Scientist: The target is a BrnT family toxin from Pseudomonadota: MEITYDPAKNAHNIQERGLSFDRAVDFDFHTALYRVDDRHEYGETRIRAMGKLDGRLYALVFVEQAAGIRVISFRKANRREIKRYESSRHSSGV
The starting antibody Fv is: VH: QVQLVQSGAEVKKPGASVKVSCKAFGYTFTDNVIHWVRQAPGQGLEWVGWIIILIGLRNYAQKFQGRVTMTRDTSISTAYMELSRLRSDDTAVYYCARQEQPSIGLDIWGQGTMVTVSS VL: DIQMTQSPSSVSASVGDRVTIACRASESVSDELNWYQQRPGKAPQLLIYAASNLESGVPSRFSGSGSGTDFTLTINSLQPEDFATYYCQQDDSNRYTFGGGTKLEIK

Co-folded model of the target and the binder:
Amino acid sequence: MEITYDPAKNAHNIQERGLSFDRAVDFDFHTALYRVDDRHEYGETRIRAMGKLDGRLYALVFVEQAAGIRVISFRKANRREIKRYESSRHSSGV
Amino acid sequence: QVQLVQSGAEVKKPGASVKVSCKAFGYTFTDNVIHWVRQAPGQGLEWVGWIIILIGLRNYAQKFQGRVTMTRDTSISTAYMELSRLRSDDTAVYYCARQEQPSIGLDIWGQGTMVTVSS
Amino acid sequence: DIQMTQSPSSVSASVGDRVTIACRASESVSDELNWYQQRPGKAPQLLIYAASNLESGVPSRFSGSGSGTDFTLTINSLQPEDFATYYCQQDDSNRYTFGGGTKLEIK
């Protein structure tokens, strides 16, 4: 899986959050909850994912590419997002 | 009835490609991940990769990078696995299996597709 | 990738016996470990997910335990239908790996 991004956005995310967009390679895509941004945006569809990284829940926004993803934003999930995620896992039988 | 139904057995020569299909019934296809798992005769299970049906994102085992392509057609609830540049050690039964997000575990399995590669 | 080591590779047992199968991960997978049963000529079936949770319809004589790197599947009071091959599988990463399997044979 190839990870691409705007280098300036990544630099800001590292500075502000201590989190490189390169860490998206370790994001648990297969157990994430997704929302597709269905607003009209020329040239791309954004995907919003809540999923685990190192056992903690994160929010990842990306665009799908042929060999991977282009990361738009990456941060820890907030309390409301964590509650929503955990509720979905319980209703799915976990 | 929730089930996965796979395409029939294939016999191929080395260097060819094979495309196996996996059609889903009885559940919302787009809410799931489809995994592909193979088993050589008399051997254990080997994970090939997954495809997240909703968004088409795929991830493959390292040994299959560059030879495997996983796709889906949501209009007919069907996932596909294509393996290229076949060799005799690709002879195996290929299974598709469902993971219901965000849950874990492969709770529904297809019946398997035998792919035989003979020189 | 995380390597999964199962032991023993095979075991002979009698109906009514207690059988324990071990699975070890090369690095921690927390509780993200599943167990499958495969009868000869059949597709695998999910038995245990997330180390210790029984899948719906699985008899209570099956149990799973462990976390981190060391996991155990236990079958209490073995039944004739339990003679099969058992696989562990980690899902703590975007790349799954299976153990080599444990064949349970009638003695």
Where do they meet?

Colleague: Around the target's loop from F27 to A32, the neighbouring strands, and a helix carrying Y85 and R89. CDR-H2 covers target F29 and Y34, CDR-H3 reaches the helix, and both VH and VL surround target H30. Numbering is sequential along each chain. All structures and binding outcomes here are computed, with no experiment behind them.

Scientist: The first trial swaps VH R to T at position 58 and Q to E at position 99. Gain or loss?

Colleague: A large predicted loss. VH R58 has no steady contact, but Q99 in CDR-H3 lies against target H30 and hydrogen-bonds to its backbone. Glutamate lacks the amide donor, which may matter, though the variant has no reliable pose and either swap could be responsible.

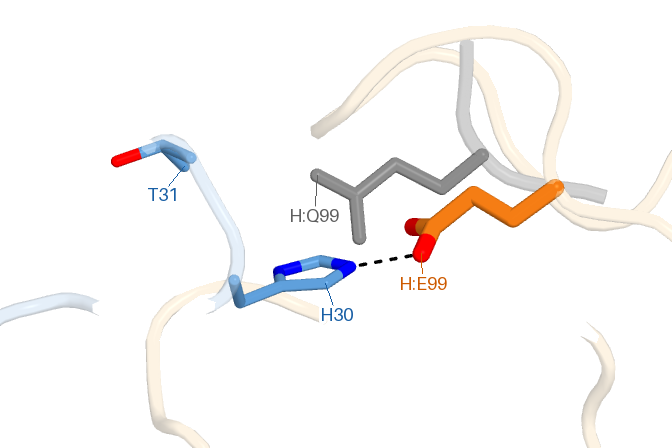
VH Q to E at position 99 near target H30 and T31, with the old side chain gray, the new orange and the target blue. Throughout, dashed lines are the polar contacts of just the one model drawn; the text goes by what most predictions agree on, which may be fewer bonds.

Scientist: Is binding preserved, improved or reduced with VH L to W at position 57 and P to K at position 102?

Colleague: Greatly reduced, in the prediction. VH L57 touches target M1 and F29, while VH P102 rests against target L33, Y85, S88 and R89. No dependable pose emerges; tryptophan's bulk and lysine's charge near R89 are both suspects.

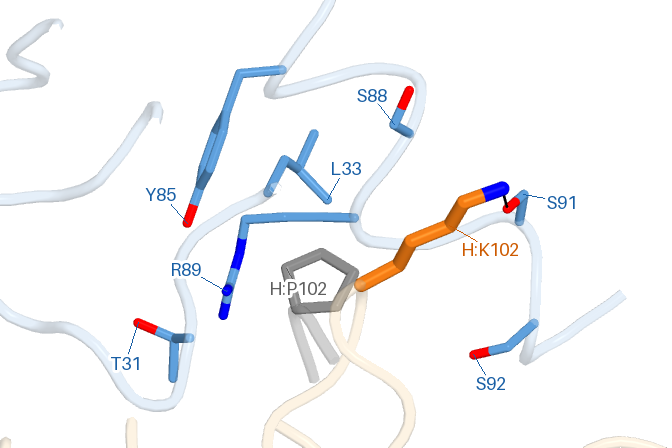
VH P to K at position 102, with target L33, Y85 and R89.

Scientist: Would VH L to M at position 57 strengthen the grip?

Colleague: No, the modelled grip weakens, and the placement becomes uncertain. Methionine is hydrophobic too, so this CDR-H2 position may depend on leucine's branched shape against target M1 and F29.

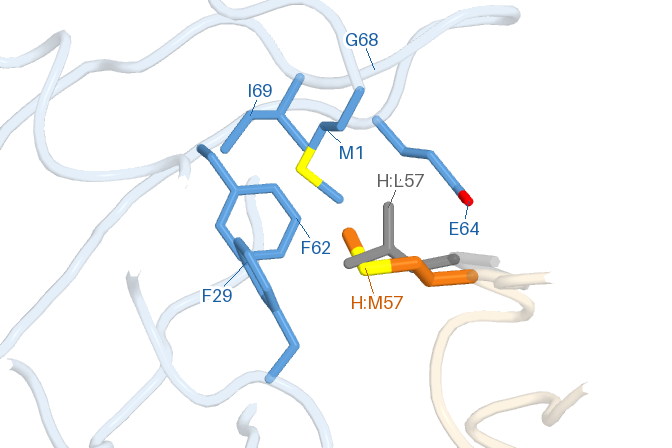
VH L to M at position 57, with target M1, F29 and E64.

Scientist: What consequence does VH L to Y at position 57 have?

Colleague: Predicted binding becomes much weaker. No trustworthy arrangement replaces leucine's packing and its backbone hydrogen bond to target E64. I infer that an aromatic ring fits this space poorly.

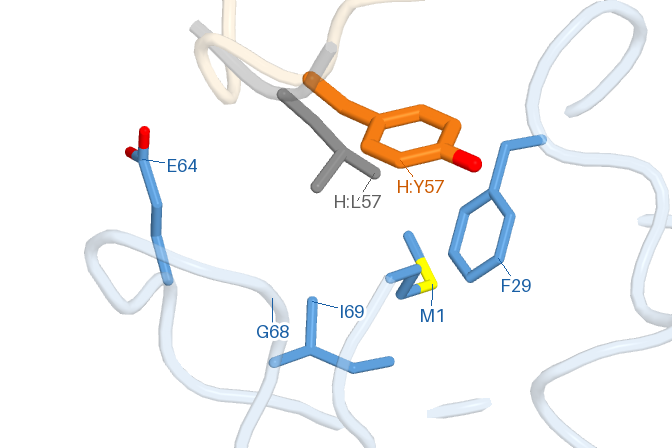
VH L to Y at position 57, with target M1, F29 and E64.

Scientist: Can VH S to D at position 103 with VL D to T at position 91 out-bind the incumbent, still our starting design?

Colleague: No, it is predicted to fall far short. VH S103 grazes target T31 and S92, and the backbone of VL D91 hydrogen-bonds to target H30. Without a credible new pose, the contacts don't explain the drop.

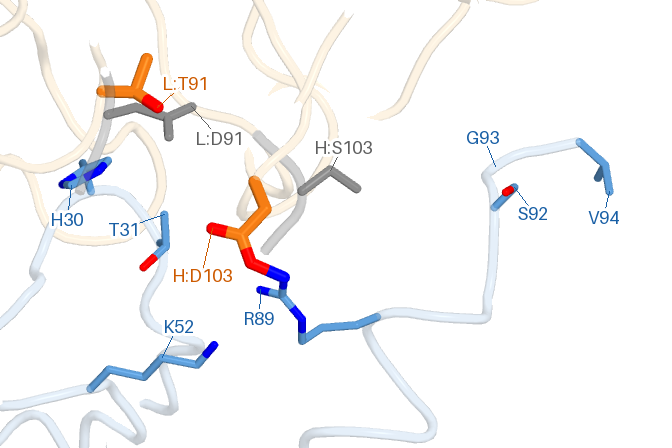
VH S to D at position 103 and VL D to T at position 91, with target H30, T31 and S92.

Scientist: Would VH P to G at position 102 be a gain or a loss?

Colleague: A computed loss, with no settled pose. Glycine removes the ring that lies against the target helix, and probably loosens CDR-H3 too.

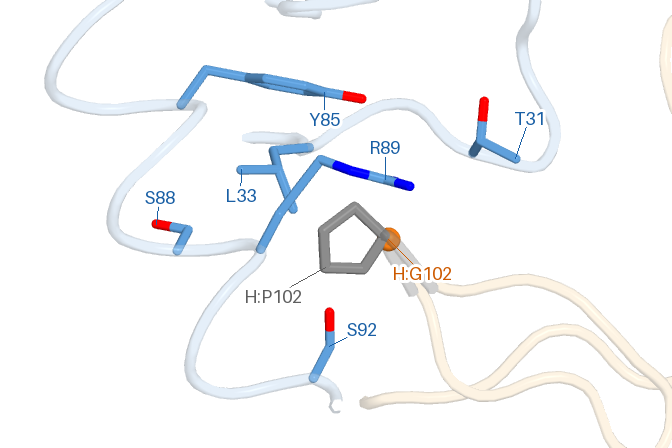
VH P to G at position 102, with target Y85, S88 and R89.

Scientist: How does binding fare with VH P to T at position 102?

Colleague: It improves in the prediction, making this the incumbent. Threonine keeps the packing against target Y85 and R89 but gives up proline's other contacts. VH Q101 trades hydrogen bonds to the backbone of target F29 and H30 for packing against L33, and VL Y49 meets target S91 and S92. A compact, branched side chain may hold the helix while letting the loop resettle.

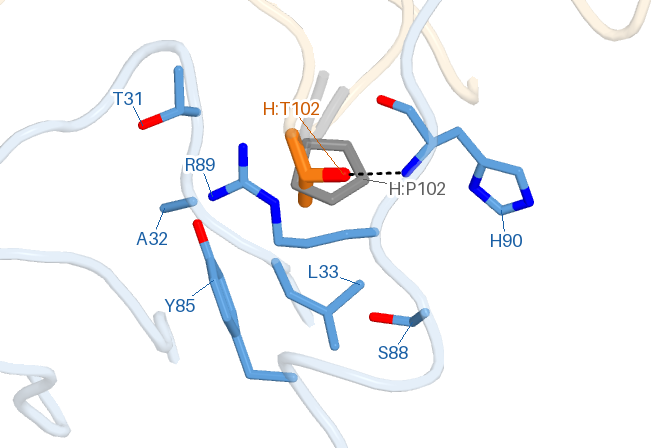
VH P to T at position 102, with target L33, Y85 and R89.

Scientist: Would VH I to H at position 55 tighten the hold?

Colleague: No, it is expected to loosen it. Both residues touch target Y34 and I47, and the variant even adds a salt bridge from VH R58 to target E64. Perhaps polar histidine suits that hydrophobic strand surface less well.

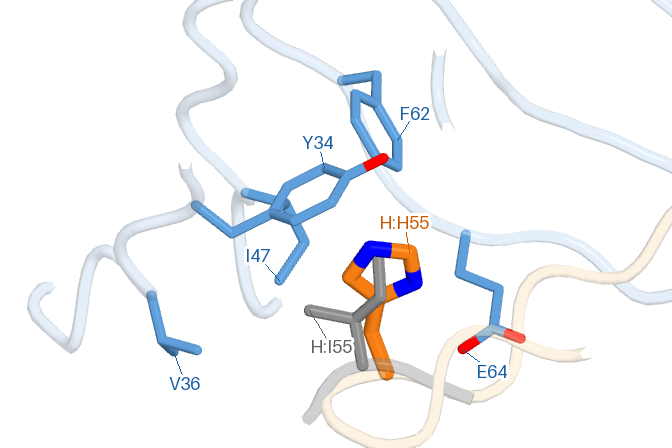
VH I to H at position 55, with target Y34, I47 and E64.

Scientist: What does VH V to Y at position 33 do?

Colleague: Modelled binding becomes far weaker. This CDR-H1 valine only brushes target H30, and tyrosine leaves the complex poorly defined. There is probably too little room for the ring.

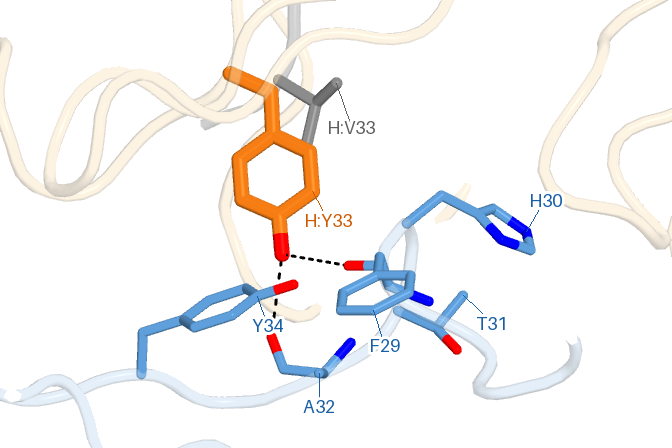
VH V to Y at position 33, with target F29, H30 and Y34.

Scientist: Can VH G to N at position 56 with VL N to S at position 94 beat the incumbent?

Colleague: No, its predicted binding falls short. VH N56 gains a hydrogen bond to target E64. But VL N94, in CDR-L3, hydrogen-bonds to the backbone of target F27, F29 and H30, whereas serine merely skims that loop. This trial cannot separate the two effects.

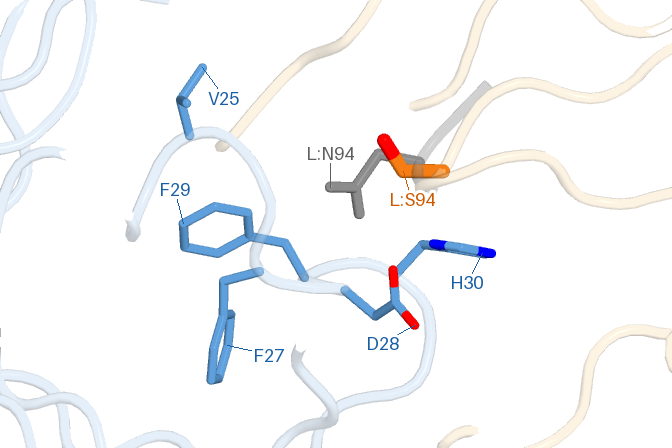
VL N to S at position 94, with target F27, F29 and H30.

Scientist: And VL N to S at position 94 alone, gain or loss?

Colleague: A predicted loss, so that swap is harmful by itself. The hydrogen bonds go, along with packing against target D28 and F29. Serine seems too short to replace an amide that can both donate and accept along the exposed backbone.

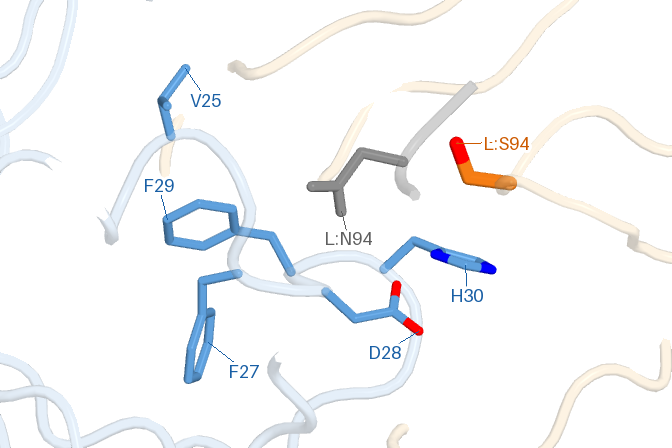
VL N to S at position 94, with target D28, F29 and H30.

Scientist: Is binding preserved, improved or reduced by VH Q to F at position 99 with VL S to D at position 93?

Colleague: Reduced, as modelled, and the pose shifts. VH F99 lies against target H30 and T31 but cannot make glutamine's hydrogen bond. VL D93 loses serine's hydrogen bond to target D28 and may repel that acid. Either could contribute.

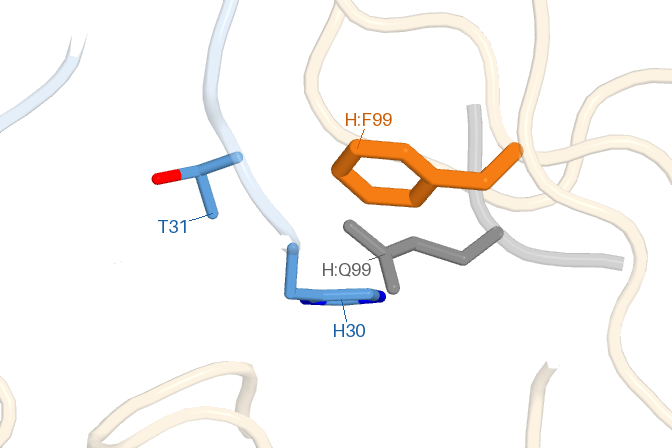
VH Q to F at position 99, with target H30 and T31.

Scientist: Would VL Y to L at position 96 strengthen the grip?

Colleague: Yes, predicted binding strengthens, and the swap joins VH T102 in the incumbent. Tyrosine presses against target H30, while leucine hardly reaches it, and VL Y49 and D91 lose packing too. The contacts don't explain the gain; relief of crowding around H30 is only a guess.

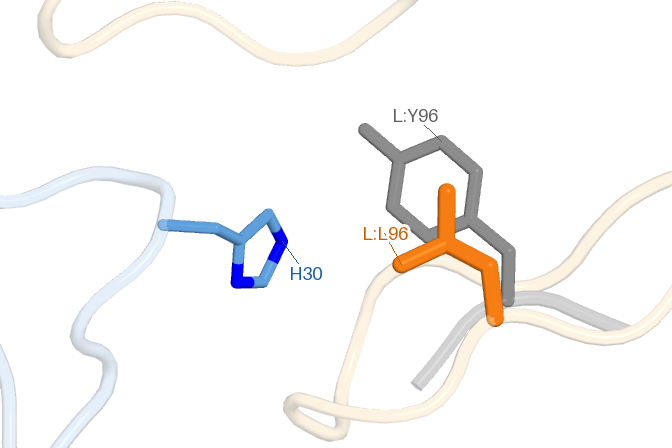
VL Y to L at position 96, with target H30.

Scientist: What follows from VH G to P at position 105 with VL D to S at position 92?

Colleague: Computed binding becomes weaker. VH position 105 has no steady contact either way, and VL position 92 still just grazes target D28. VL D91 does lose its hydrogen bond to target H30, so one or both swaps may disturb loop shape.

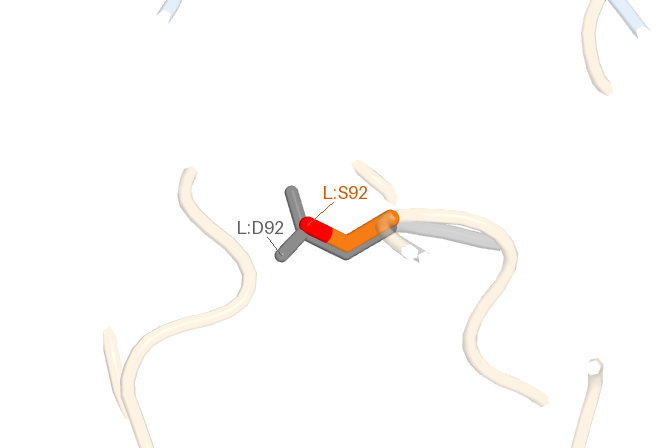
VL D to S at position 92, with no target residue close enough to draw.

Scientist: Can VH I to L at position 53 out-bind the incumbent?

Colleague: No, they roughly tie in the prediction, so the incumbent stays. Neither side chain steadily engages the target, which may explain the tolerance, although neighbouring VH I52 loses contact with target F29.

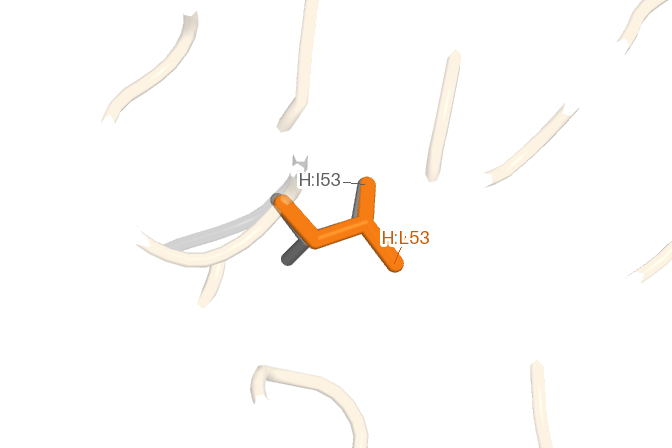
VH I to L at position 53, with no target residue near enough to show.

Scientist: Would VL D to R at position 91 be a gain or a loss?

Colleague: A predicted loss. Arginine forms a salt bridge with target D28 and leans on H30, but aspartate's hydrogen bond to H30 disappears. The new charge pair may not repay that loss and the cost of confining a long side chain.

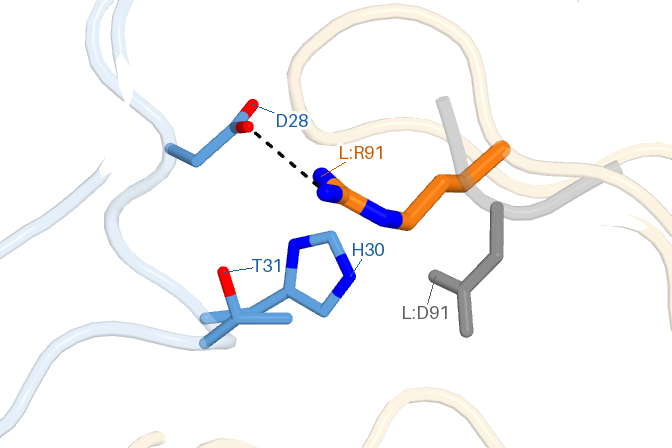
VL D to R at position 91, with target D28 and H30.

Scientist: How does binding fare with VL D to R at position 91 plus S to K at position 93?

Colleague: It is predicted to improve, and both swaps enter the incumbent. VL R91 again engages target D28 and H30, while VL position 93 goes from brushing target H30 to brushing D26. Target H30 gains a hydrogen bond from VH Q99 and loses one from VL N94. Lysine makes the difference when arginine is present, perhaps by complementing the acidic D26 and D28, but it is untested alone.

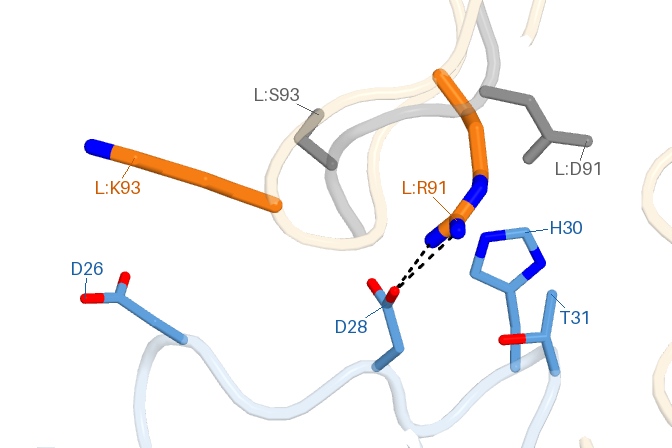
VL D to R at position 91 and S to K at position 93, with target D26, D28 and H30.

Scientist: Which design is best overall?

Colleague: The one carrying VH T102 and VL R91, K93 and L96, with a confidently modelled interface and far better predicted binding than the start: VH: QVQLVQSGAEVKKPGASVKVSCKAFGYTFTDNVIHWVRQAPGQGLEWVGWIIILIGLRNYAQKFQGRVTMTRDTSISTAYMELSRLRSDDTAVYYCARQEQTSIGLDIWGQGTMVTVSS VL: DIQMTQSPSSVSASVGDRVTIACRASESVSDELNWYQQRPGKAPQLLIYAASNLESGVPSRFSGSGSGTDFTLTINSLQPEDFATYYCQQRDKNRLTFGGGTKLEIK

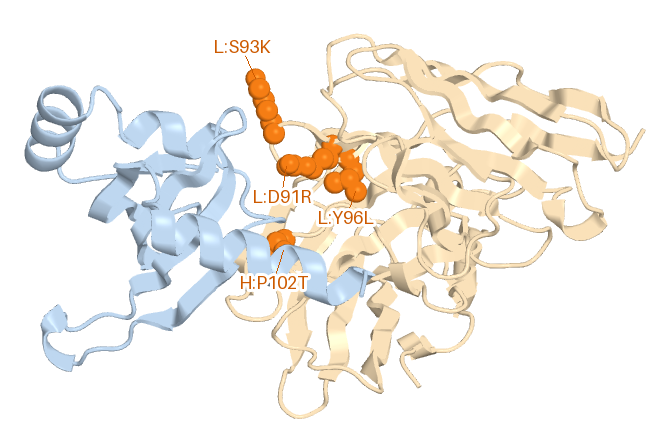
The final complex, with the target pale blue, the binder pale orange and side chains that differ from the start as orange spheres.

Scientist: So what does this target want from a binder?

Colleague: The predictions favor a hydrophobic CDR-H2, with VH W50, I52, L54, I55 and L57 covering target F29, Y34 and their neighbours. They favor amides at VH 99 and VL 94 to hydrogen-bond with the backbone around target H30, and threonine at VH 102 against target Y85 and R89. In CDR-L3 they prefer leucine to tyrosine at VL 96, and positive charges together at VL 91 and 93, facing target D28 and D26.

They disfavor tyrosine at VH 33, histidine at VH 55, methionine or tyrosine at VH 57, glycine at VH 102, serine at VL 94, and arginine at VL 91 without the accompanying lysine. An added salt bridge or hydrogen bond does not by itself ensure better predicted binding here.